User: The target is a sporulation protein from Pseudoflavonifractor, possibly just one domain of it.

Target sequence: MTAYYPLLMKLGITPNYVAFSQTACALKLIRGNPDALQLVTKCLYPDVAKQFGTNWKAVERNIRSAADIAWRCNPQLVTNLAGYPLMERPKAAQFIAILSRADVSSLS

Starting minibinder: SDEEEDIFLELMIKVNKLIQENGGGKSEEIVMRFFAKIEEAIKEQDLEKAIEVLRQLVEALKKLQEEKKKQ

Backbone model:
């Protein structure tokens, strides 16, 4: 069971948005290959795009939309997950990094 | 599990493609009812249930697509 899914919903990113699935896919890929986070435009976004039959720029726009939803719906939770002050909506890559580091385990 | 996550994402990809192919209208209402059930399953941390609902949604969308082709 992946705890990221309830977290995305708490941020206002619901399954009916394609951004939900693309963000979830990105997080799965980072879990299997953490180096992908350092290569978002060359590796991470293209790999997500391949699975969804789209292009990496569309994936980036969808993740940016997810970040915008999260920032508008629950900015305090986004800031808490980041662990540092956020003065504005996080960028797409920043948002994915924040989520990838979050302790979403039900154990803690 | 990793296996359940892979299946969930694969089904979500298929659903999104089928939604695009159906072009809205009656399919929008049906899709939103199924996503409400998927959200509920996710809140309960029951990914197996979410997967089952997604399979049902895939079949419902395929039936709508087949009906449109006959018209």
């Amino acid at each position: 069971m992946t705890a990221y899914y309830p977290l995305l919903m708490k941020l206002g990113i619901t399954p009916n948005y394609v951004a939900f699935s693309q963000t979830a896919c990105a997080l799965k890929l980072i879990r299997g290959n953490p180096d992908a986070l350092q290569l978002v435009t060359k590796c991470l976004y293209p790999d997500v795009a391949k699975q969804f039959g789209t292009n990496w720029k569309a994936v980036e726009r969808n993740i940016r939309s997810a970040a915008d939803i999260a920032w508008r719906c629950n900015p305090q939770l986004v800031t808490n997950l980041a662990g540092y002050p956020l003065m504005e909506r996080p960028k797409a890559a920043q948002f994915i990094a924040i989520l990838s580091r979050a302790d979403v385990s039900s154990l803690s | 599990s990793d296996e359940e996550e892979d299946i969930f994402l694969e089904l979500m990809i298929k659903v999104n493609k089928l939604i695009q192919e159906n072009g809205g209208g009656k399919s929008e209402e049906i899709v939103m009812r199924f996503f409400a059930k998927i959200e509920e399953a996710i809140k309960e941390q029951d990914l197996e249930k979410a997967i089952e609902v997604l399979r049902q949604l895939v079949e419902a969308l395929k039936k709508l697509q087949e009906e449109k082709k006959k018209q």

The structures and binding effects discussed here, however plausible, are computed rather than measured.

What is the expected binding outcome of changing the binder with S1V and F8L together?

Advisor: Probably much weaker binding. In the binder's first helix, Phe8 lies against the target's Tyr5 and Phe20, while the smaller Leu8 keeps only Tyr5. Val1, at the binder's tip, meets the target's Met1 more fully than serine does. The binder also repositions, and its Phe35 leaves the target's Pro15 and Asn16. The lost aromatic ring is a plausible cause, but this pair doesn't isolate it.

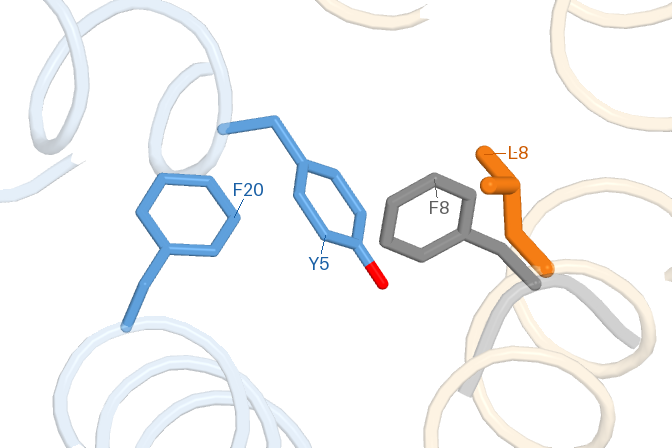
F8L beside the target's Tyr5 and Phe20, with the old side chain in gray, the new one in orange and target residues in blue. Only one of the repeated predictions is pictured each time, with dashes for its possible hydrogen bonds; the text counts only contacts that most of the models share.

User: Is predicted binding better after I42V, or not?

Advisor: No, it's predicted to be far worse, so the starting sequence remains the working design. Ile42, in the binder's second helix, nestles against the target's Tyr5, Pro6 and Met9. Valine, a carbon shorter, no longer reaches Pro6, which suggests that this hydrophobic patch needs a close fit.

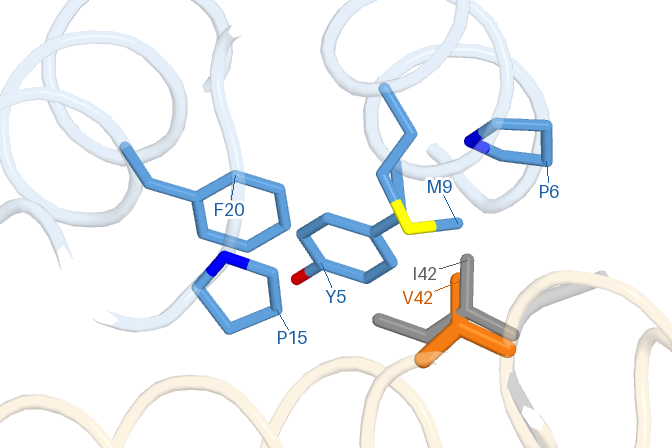
I42V among the target's Tyr5, Pro6, Met9, Pro15 and Phe20.

User: Relative to the working design, is the M12L variant modelled as a tighter or a looser binder?

Advisor: Looser, in the model. Met12, in the binder's first helix, touches the target's Pro15 and Ser21, and leucine trades these for Phe20. The binder's Ile13 also loses the target's Gln51, and its Asp2 loses a salt bridge to Arg31. A flexible, unbranched chain may fit here better than a branched one.

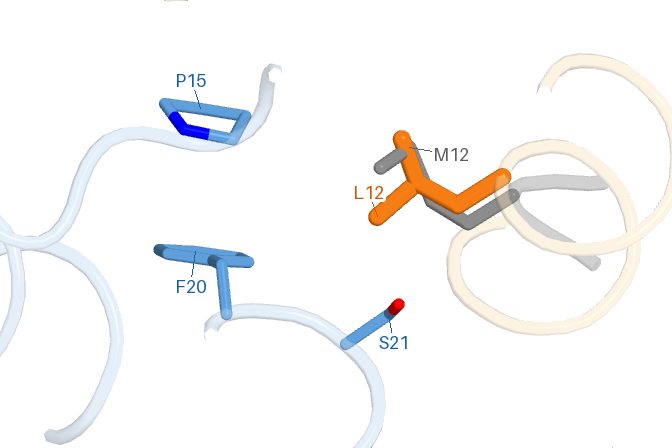
M12L near the target's Pro15, Phe20 and Ser21.

User: Suppose D2M and E39S were present. Would the predicted binding be poorer?

Advisor: No, it's predicted to be better, and this variant becomes the working design. Met2, in the binder's opening loop, gives up the aspartate's salt bridge to the target's Arg31 and finds no lasting partner. In the second helix, Glu39 touches the target's Met9, Thr14 and Pro15, while Ser39 keeps only Met9. The binder's Ile42 gains the target's Phe20. Removing a charge beside a largely nonpolar surface might help, but neither change can be credited separately.

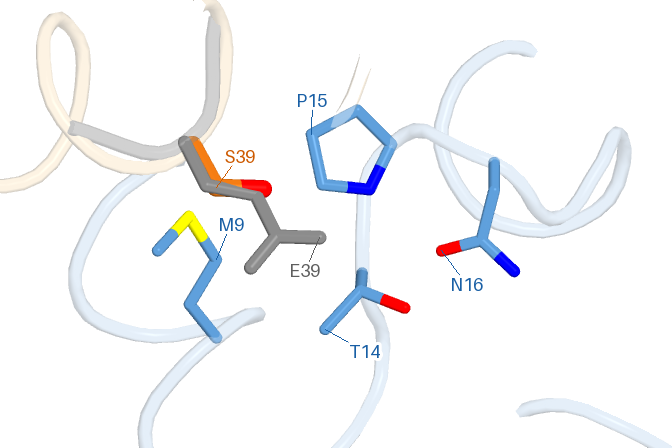
E39S beside the target's Met9, Thr14, Pro15 and Asn16.

User: Does Q65A reduce the binder's predicted affinity?

Advisor: No, the predicted affinity stays about where it is, and the change isn't kept. Position 65 is in the binder's third helix, where neither glutamine nor alanine engages the target.

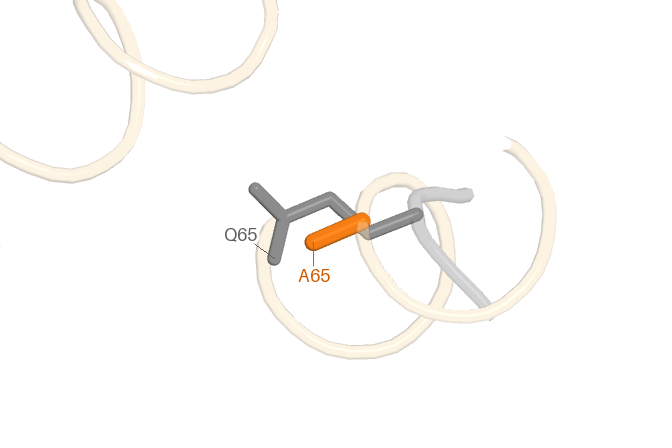
Q65A, with no target residue near enough to be drawn.

User: What is the expected binding outcome of L9R?

Advisor: Probably greatly diminished binding. Leu9, in the binder's first helix, rests against the target's Ser21, Cys25 and Lys28. With arginine there, the binder can't be placed reliably. A long, positively charged side chain likely suits neither the snug site nor the neighbouring lysine.

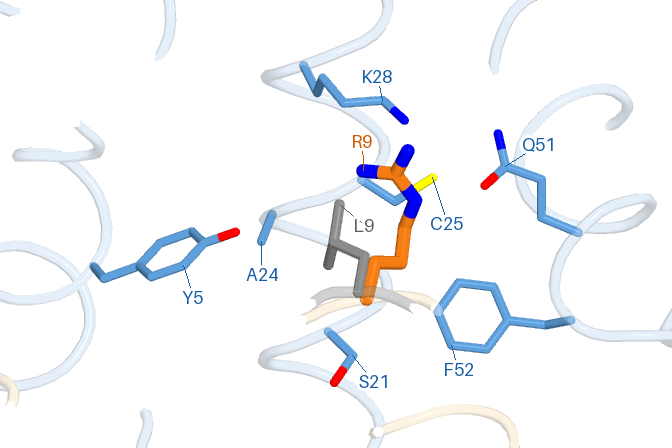
L9R overlaid on the working design's pose, near the target's Ser21, Ala24, Cys25 and Lys28.

User: Is binding expected to be better after F8L alone?

Advisor: No, it's expected to be much worse. The binder's Leu8 again holds the target's Tyr5 but not Phe20. Elsewhere the binder's Leu47, Ser39 and Glu5 lose the target's Tyr5, Met9 and Lys28 respectively, though Glu5 picks up Met1. This change is enough to do the damage, probably because leucine can't span both aromatic target residues as phenylalanine does.

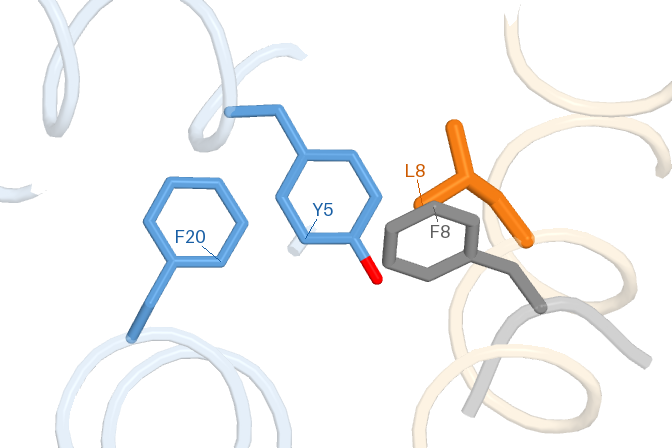
F8L next to the target's Tyr5 and Phe20.

User: Is the variant with L9M and L47M predicted to bind more tightly or more loosely?

Advisor: Far more loosely, by prediction, and its placement on the target is uncertain. The binder's Leu9 normally sits by the target's Cys25, and its Leu47, in the third helix, leans on the target's Tyr5. Methionine keeps both positions hydrophobic, so shape may matter, but either change could be responsible.

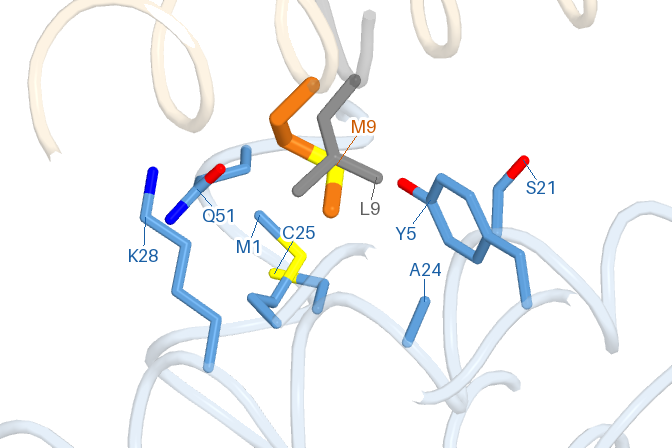
L9M near the target's Ser21, Ala24, Cys25 and Lys28.

User: Suppose F8K and I42F were present. Would the binder be expected to do worse?

Advisor: Yes, its predicted binding is much poorer, with no dependable bound structure. The binder's Phe8 and Ile42 both contact the target's Tyr5 and Phe20. Lysine would bring a charge into that nonpolar cluster and phenylalanine might crowd it, though their effects can't be separated.

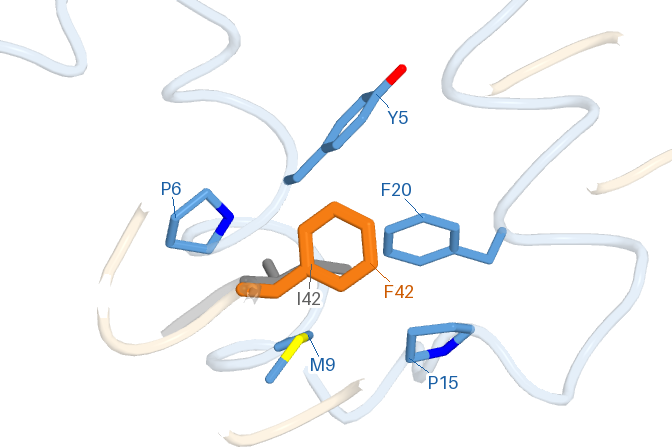
I42F superimposed on the working design's pose, among the target's Tyr5, Pro6, Met9, Pro15 and Phe20.

User: Does N16L lower the computed affinity?

Advisor: No, the computed affinity is essentially unchanged, so the working design keeps asparagine. The binder's Asn16, in the first helix, touches the target's Val18. Leucine retains that and adds Phe52, but the binder's Met12 loses the target's Pro15. The gain and loss may cancel.

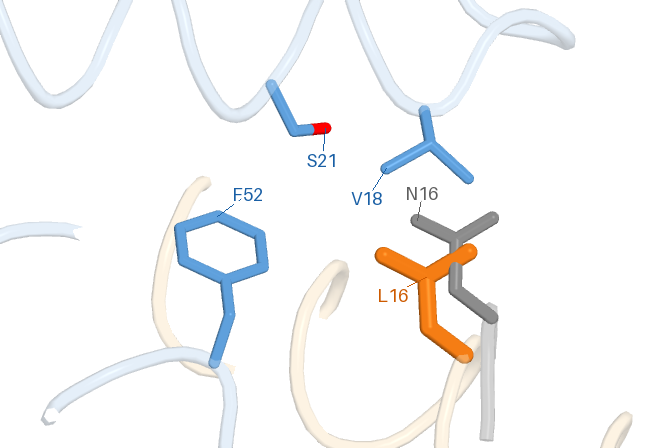
N16L beside the target's Val18, Ser21 and Phe52.

User: What binding outcome is expected from I13T with L47Y?

Advisor: Probably diminished binding. Ile13, in the binder's first helix, lies against the target's Gln51 and Phe52, and the smaller, more polar threonine keeps only Phe52. Tyr47 exchanges the leucine's contact with the target's Tyr5 for a hydrogen bond to the backbone of Thr2. The binder's Met12 and Asn16 also lose the target's Pro15 and Val18. Thinner hydrophobic contact could explain the decline, though the pair doesn't show which change causes it.

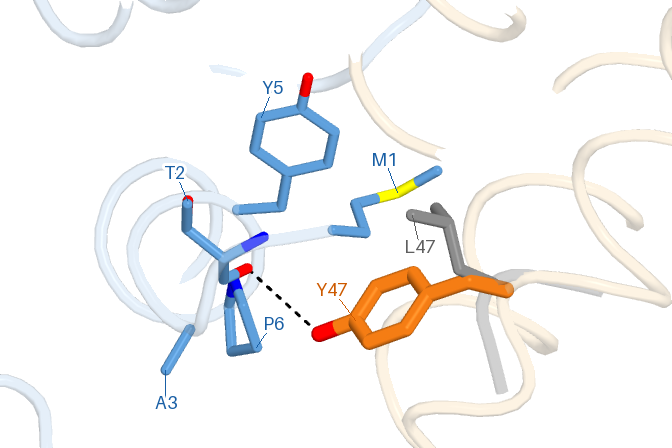
L47Y near the target's Met1, Thr2, Ala3, Tyr5 and Pro6.

User: Is predicted binding better after I13M, or not?

Advisor: No, the prediction is worse. The binder's Met13 keeps the target's Phe52 but misses Gln51, and its Ser39 loses the target's Met9. Since methionine is also hydrophobic, the position seems to depend on isoleucine's particular shape.

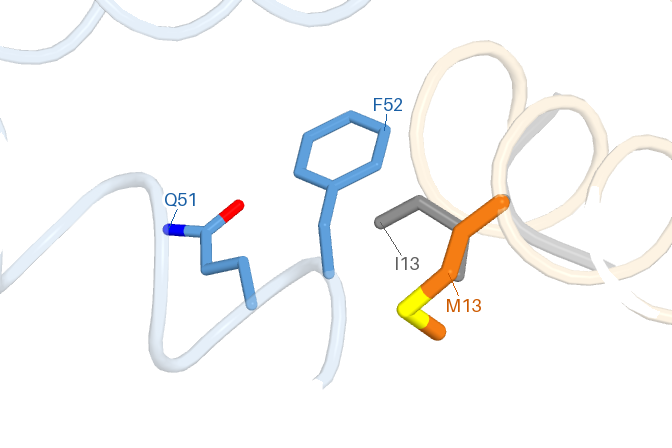
I13M beside the target's Gln51 and Phe52.

User: With S1N and F8L, is the binder modelled as tighter or looser?

Advisor: Much looser, in the model. The binder's Asn1 only grazes the target's Met1, as serine does, and Leu8 once more lacks the target's Phe20. The binder's Lys17 gains the target's Phe52, while its Glu5 and Leu47 lose Lys28 and Tyr5. This resembles F8L alone, so the missing ring is the likely cause.

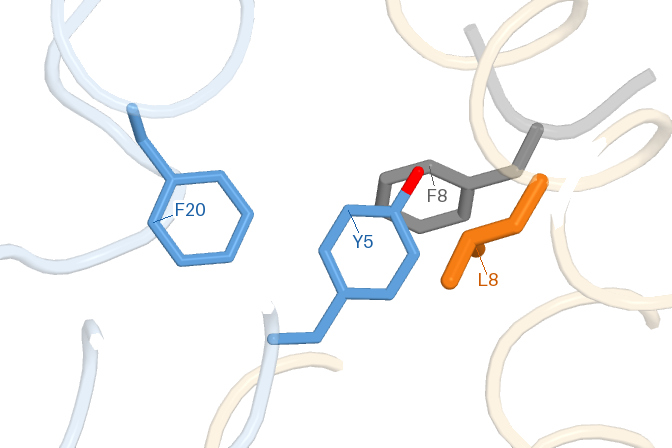
F8L with the target's Tyr5 and Phe20.

User: Suppose only I13T were present. Would the predicted binding be poorer?

Advisor: Yes, it's predicted to be far poorer, and no trustworthy binding position emerges. Threonine is branched like the binder's Ile13 but offers less nonpolar surface to the target's Gln51 and Phe52. The decline is milder when L47Y accompanies it, hinting that Tyr47 partly compensates, perhaps through its hydrogen bond.

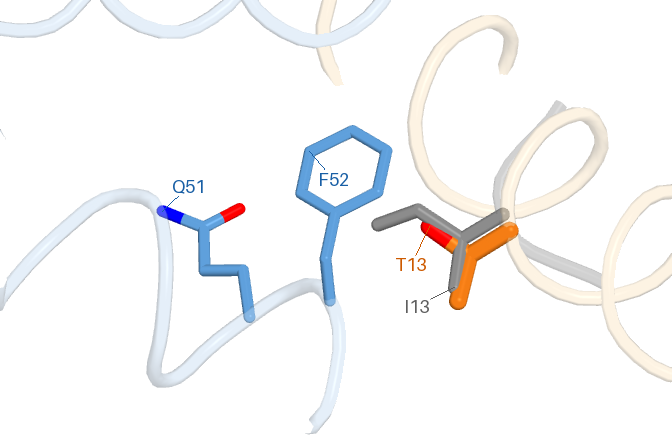
I13T laid over the working design's pose, beside the target's Gln51 and Phe52.

User: Do E5R and I42F together reduce the predicted affinity?

Advisor: Yes, they sharply reduce the predicted affinity and leave the bound arrangement unresolved. Glu5, in the binder's first helix, touches the target's Thr2 and Lys28 and forms a salt bridge with Arg31. Arginine would put like charges together there, while the binder's Phe42 could overfill the isoleucine's site. Neither change is isolated.

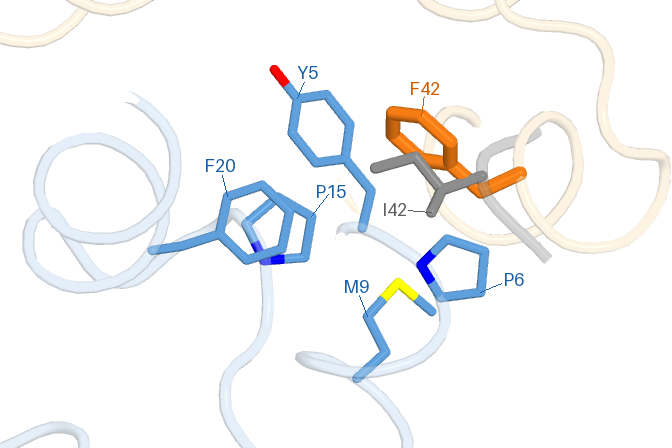
I42F overlaid on the working design's pose, with the target's Tyr5, Pro6, Met9, Pro15 and Phe20.

User: What is the expected binding outcome of D6P and I38V?

Advisor: Probably much weaker binding. The binder's Pro6 forfeits the aspartate's salt bridge to the target's Lys28 and may distort the first helix. In the second helix, Val38 lacks the isoleucine's contact with the target's Pro15. The binder moves on the target, its Glu5 parting from Lys28 and Arg31 and its Met12 from Ser21. Both changes could contribute.

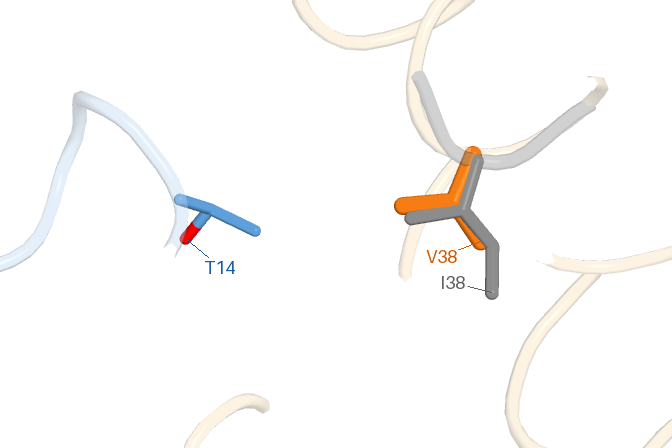
I38V near the target's Thr14, with the earlier binder laid onto the variant's pose.

User: Is binding predicted to be better after E5G, or not?

Advisor: Better, yes, according to the prediction, and this becomes the working design. The binder loses the glutamate's salt bridge to the target's Arg31, but the backbone of Gly5 hydrogen-bonds to the target's Thr2 and Tyr5. The binder's Leu9, Met12 and Asn16 gain the target's Ala24, Phe20 and Phe52 respectively, while Met12 loses Ser21 and Ile42 loses Phe20. Glycine usually destabilizes helices, but here having no side chain may let the helix settle closer.

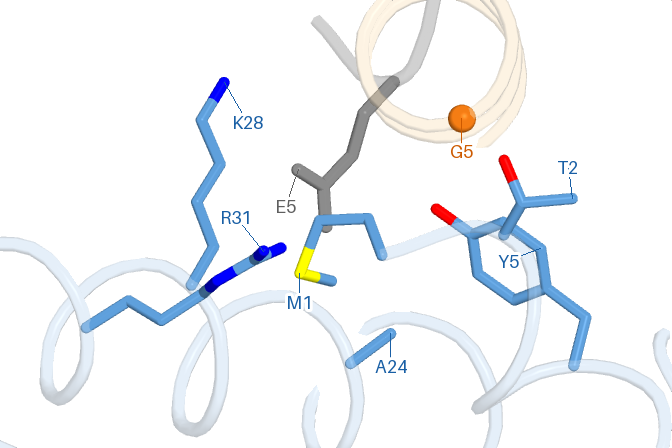
E5G among the target's Thr2, Tyr5, Ala24, Lys28 and Arg31.

User: Relative to that design, is the variant with L9A and F35H a tighter or a looser binder in the model?

Advisor: Far looser by prediction, with no credible placement, so neither change is kept. Alanine would probably leave a gap where the binder's Leu9 meets the target's Ala24, Cys25 and Lys28. In the second helix, histidine would offer the target's Pro15 and Asn16 a smaller, more polar ring than Phe35. Their shares of the loss are unknown.

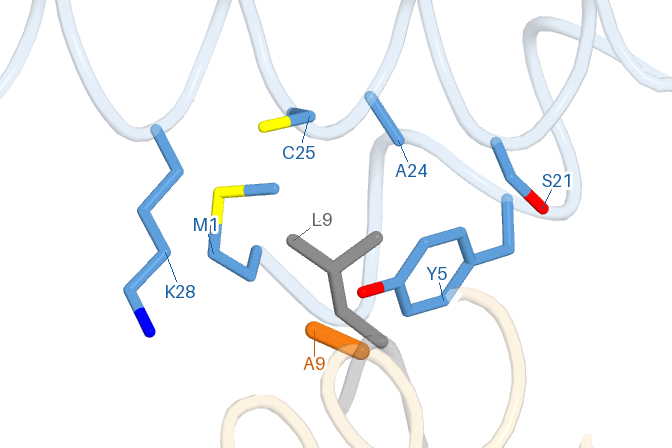
L9A superimposed on the working design's pose, near the target's Ser21, Ala24, Cys25 and Lys28.

User: Which design comes out best, and what does this target want from a binder?

Advisor: The best carries D2M, E5G and E39S. It has a confidently modelled interface and is predicted to bind better than the starting design.

Final sequence: SMEEGDIFLELMIKVNKLIQENGGGKSEEIVMRFFAKISEAIKEQDLEKAIEVLRQLVEALKKLQEEKKKQ

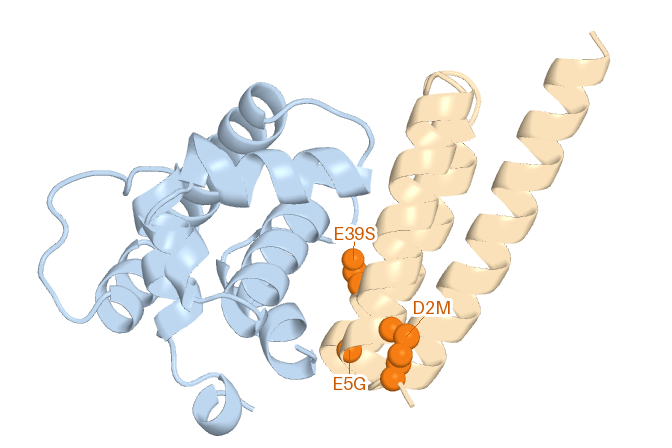
The whole final complex, with the target in pale blue, the binder in pale orange and the side chains that differ from the start as orange spheres.

The predictions favor closely fitted hydrophobic side chains. On the binder's first helix, that means an aromatic Phe8 against the target's Tyr5 and Phe20, Leu9 against Ala24, Cys25 and Lys28, a flexible Met12 by Pro15 and Phe20, and Ile13 against Gln51 and Phe52. On the second helix, they favor Ile42 against the target's Tyr5 and Pro6. The binder's Phe35 and Ile38 by the target's Pro15, Leu47 by Tyr5, and Asp6 paired with Lys28 also seem worth keeping, although each is changed only in combination.

Small residues are favored at binder position 5, where glycine's backbone bonds to the target, and possibly at 39. Salt bridges to the target's Arg31 appear dispensable, and binder positions 16 and 65 tolerate the substitutions tried. The predictions argue against shrinking the hydrophobic side chains that carry the interface, putting charged or polar groups in their place, or assuming that a similar hydrophobic residue will fit equally well.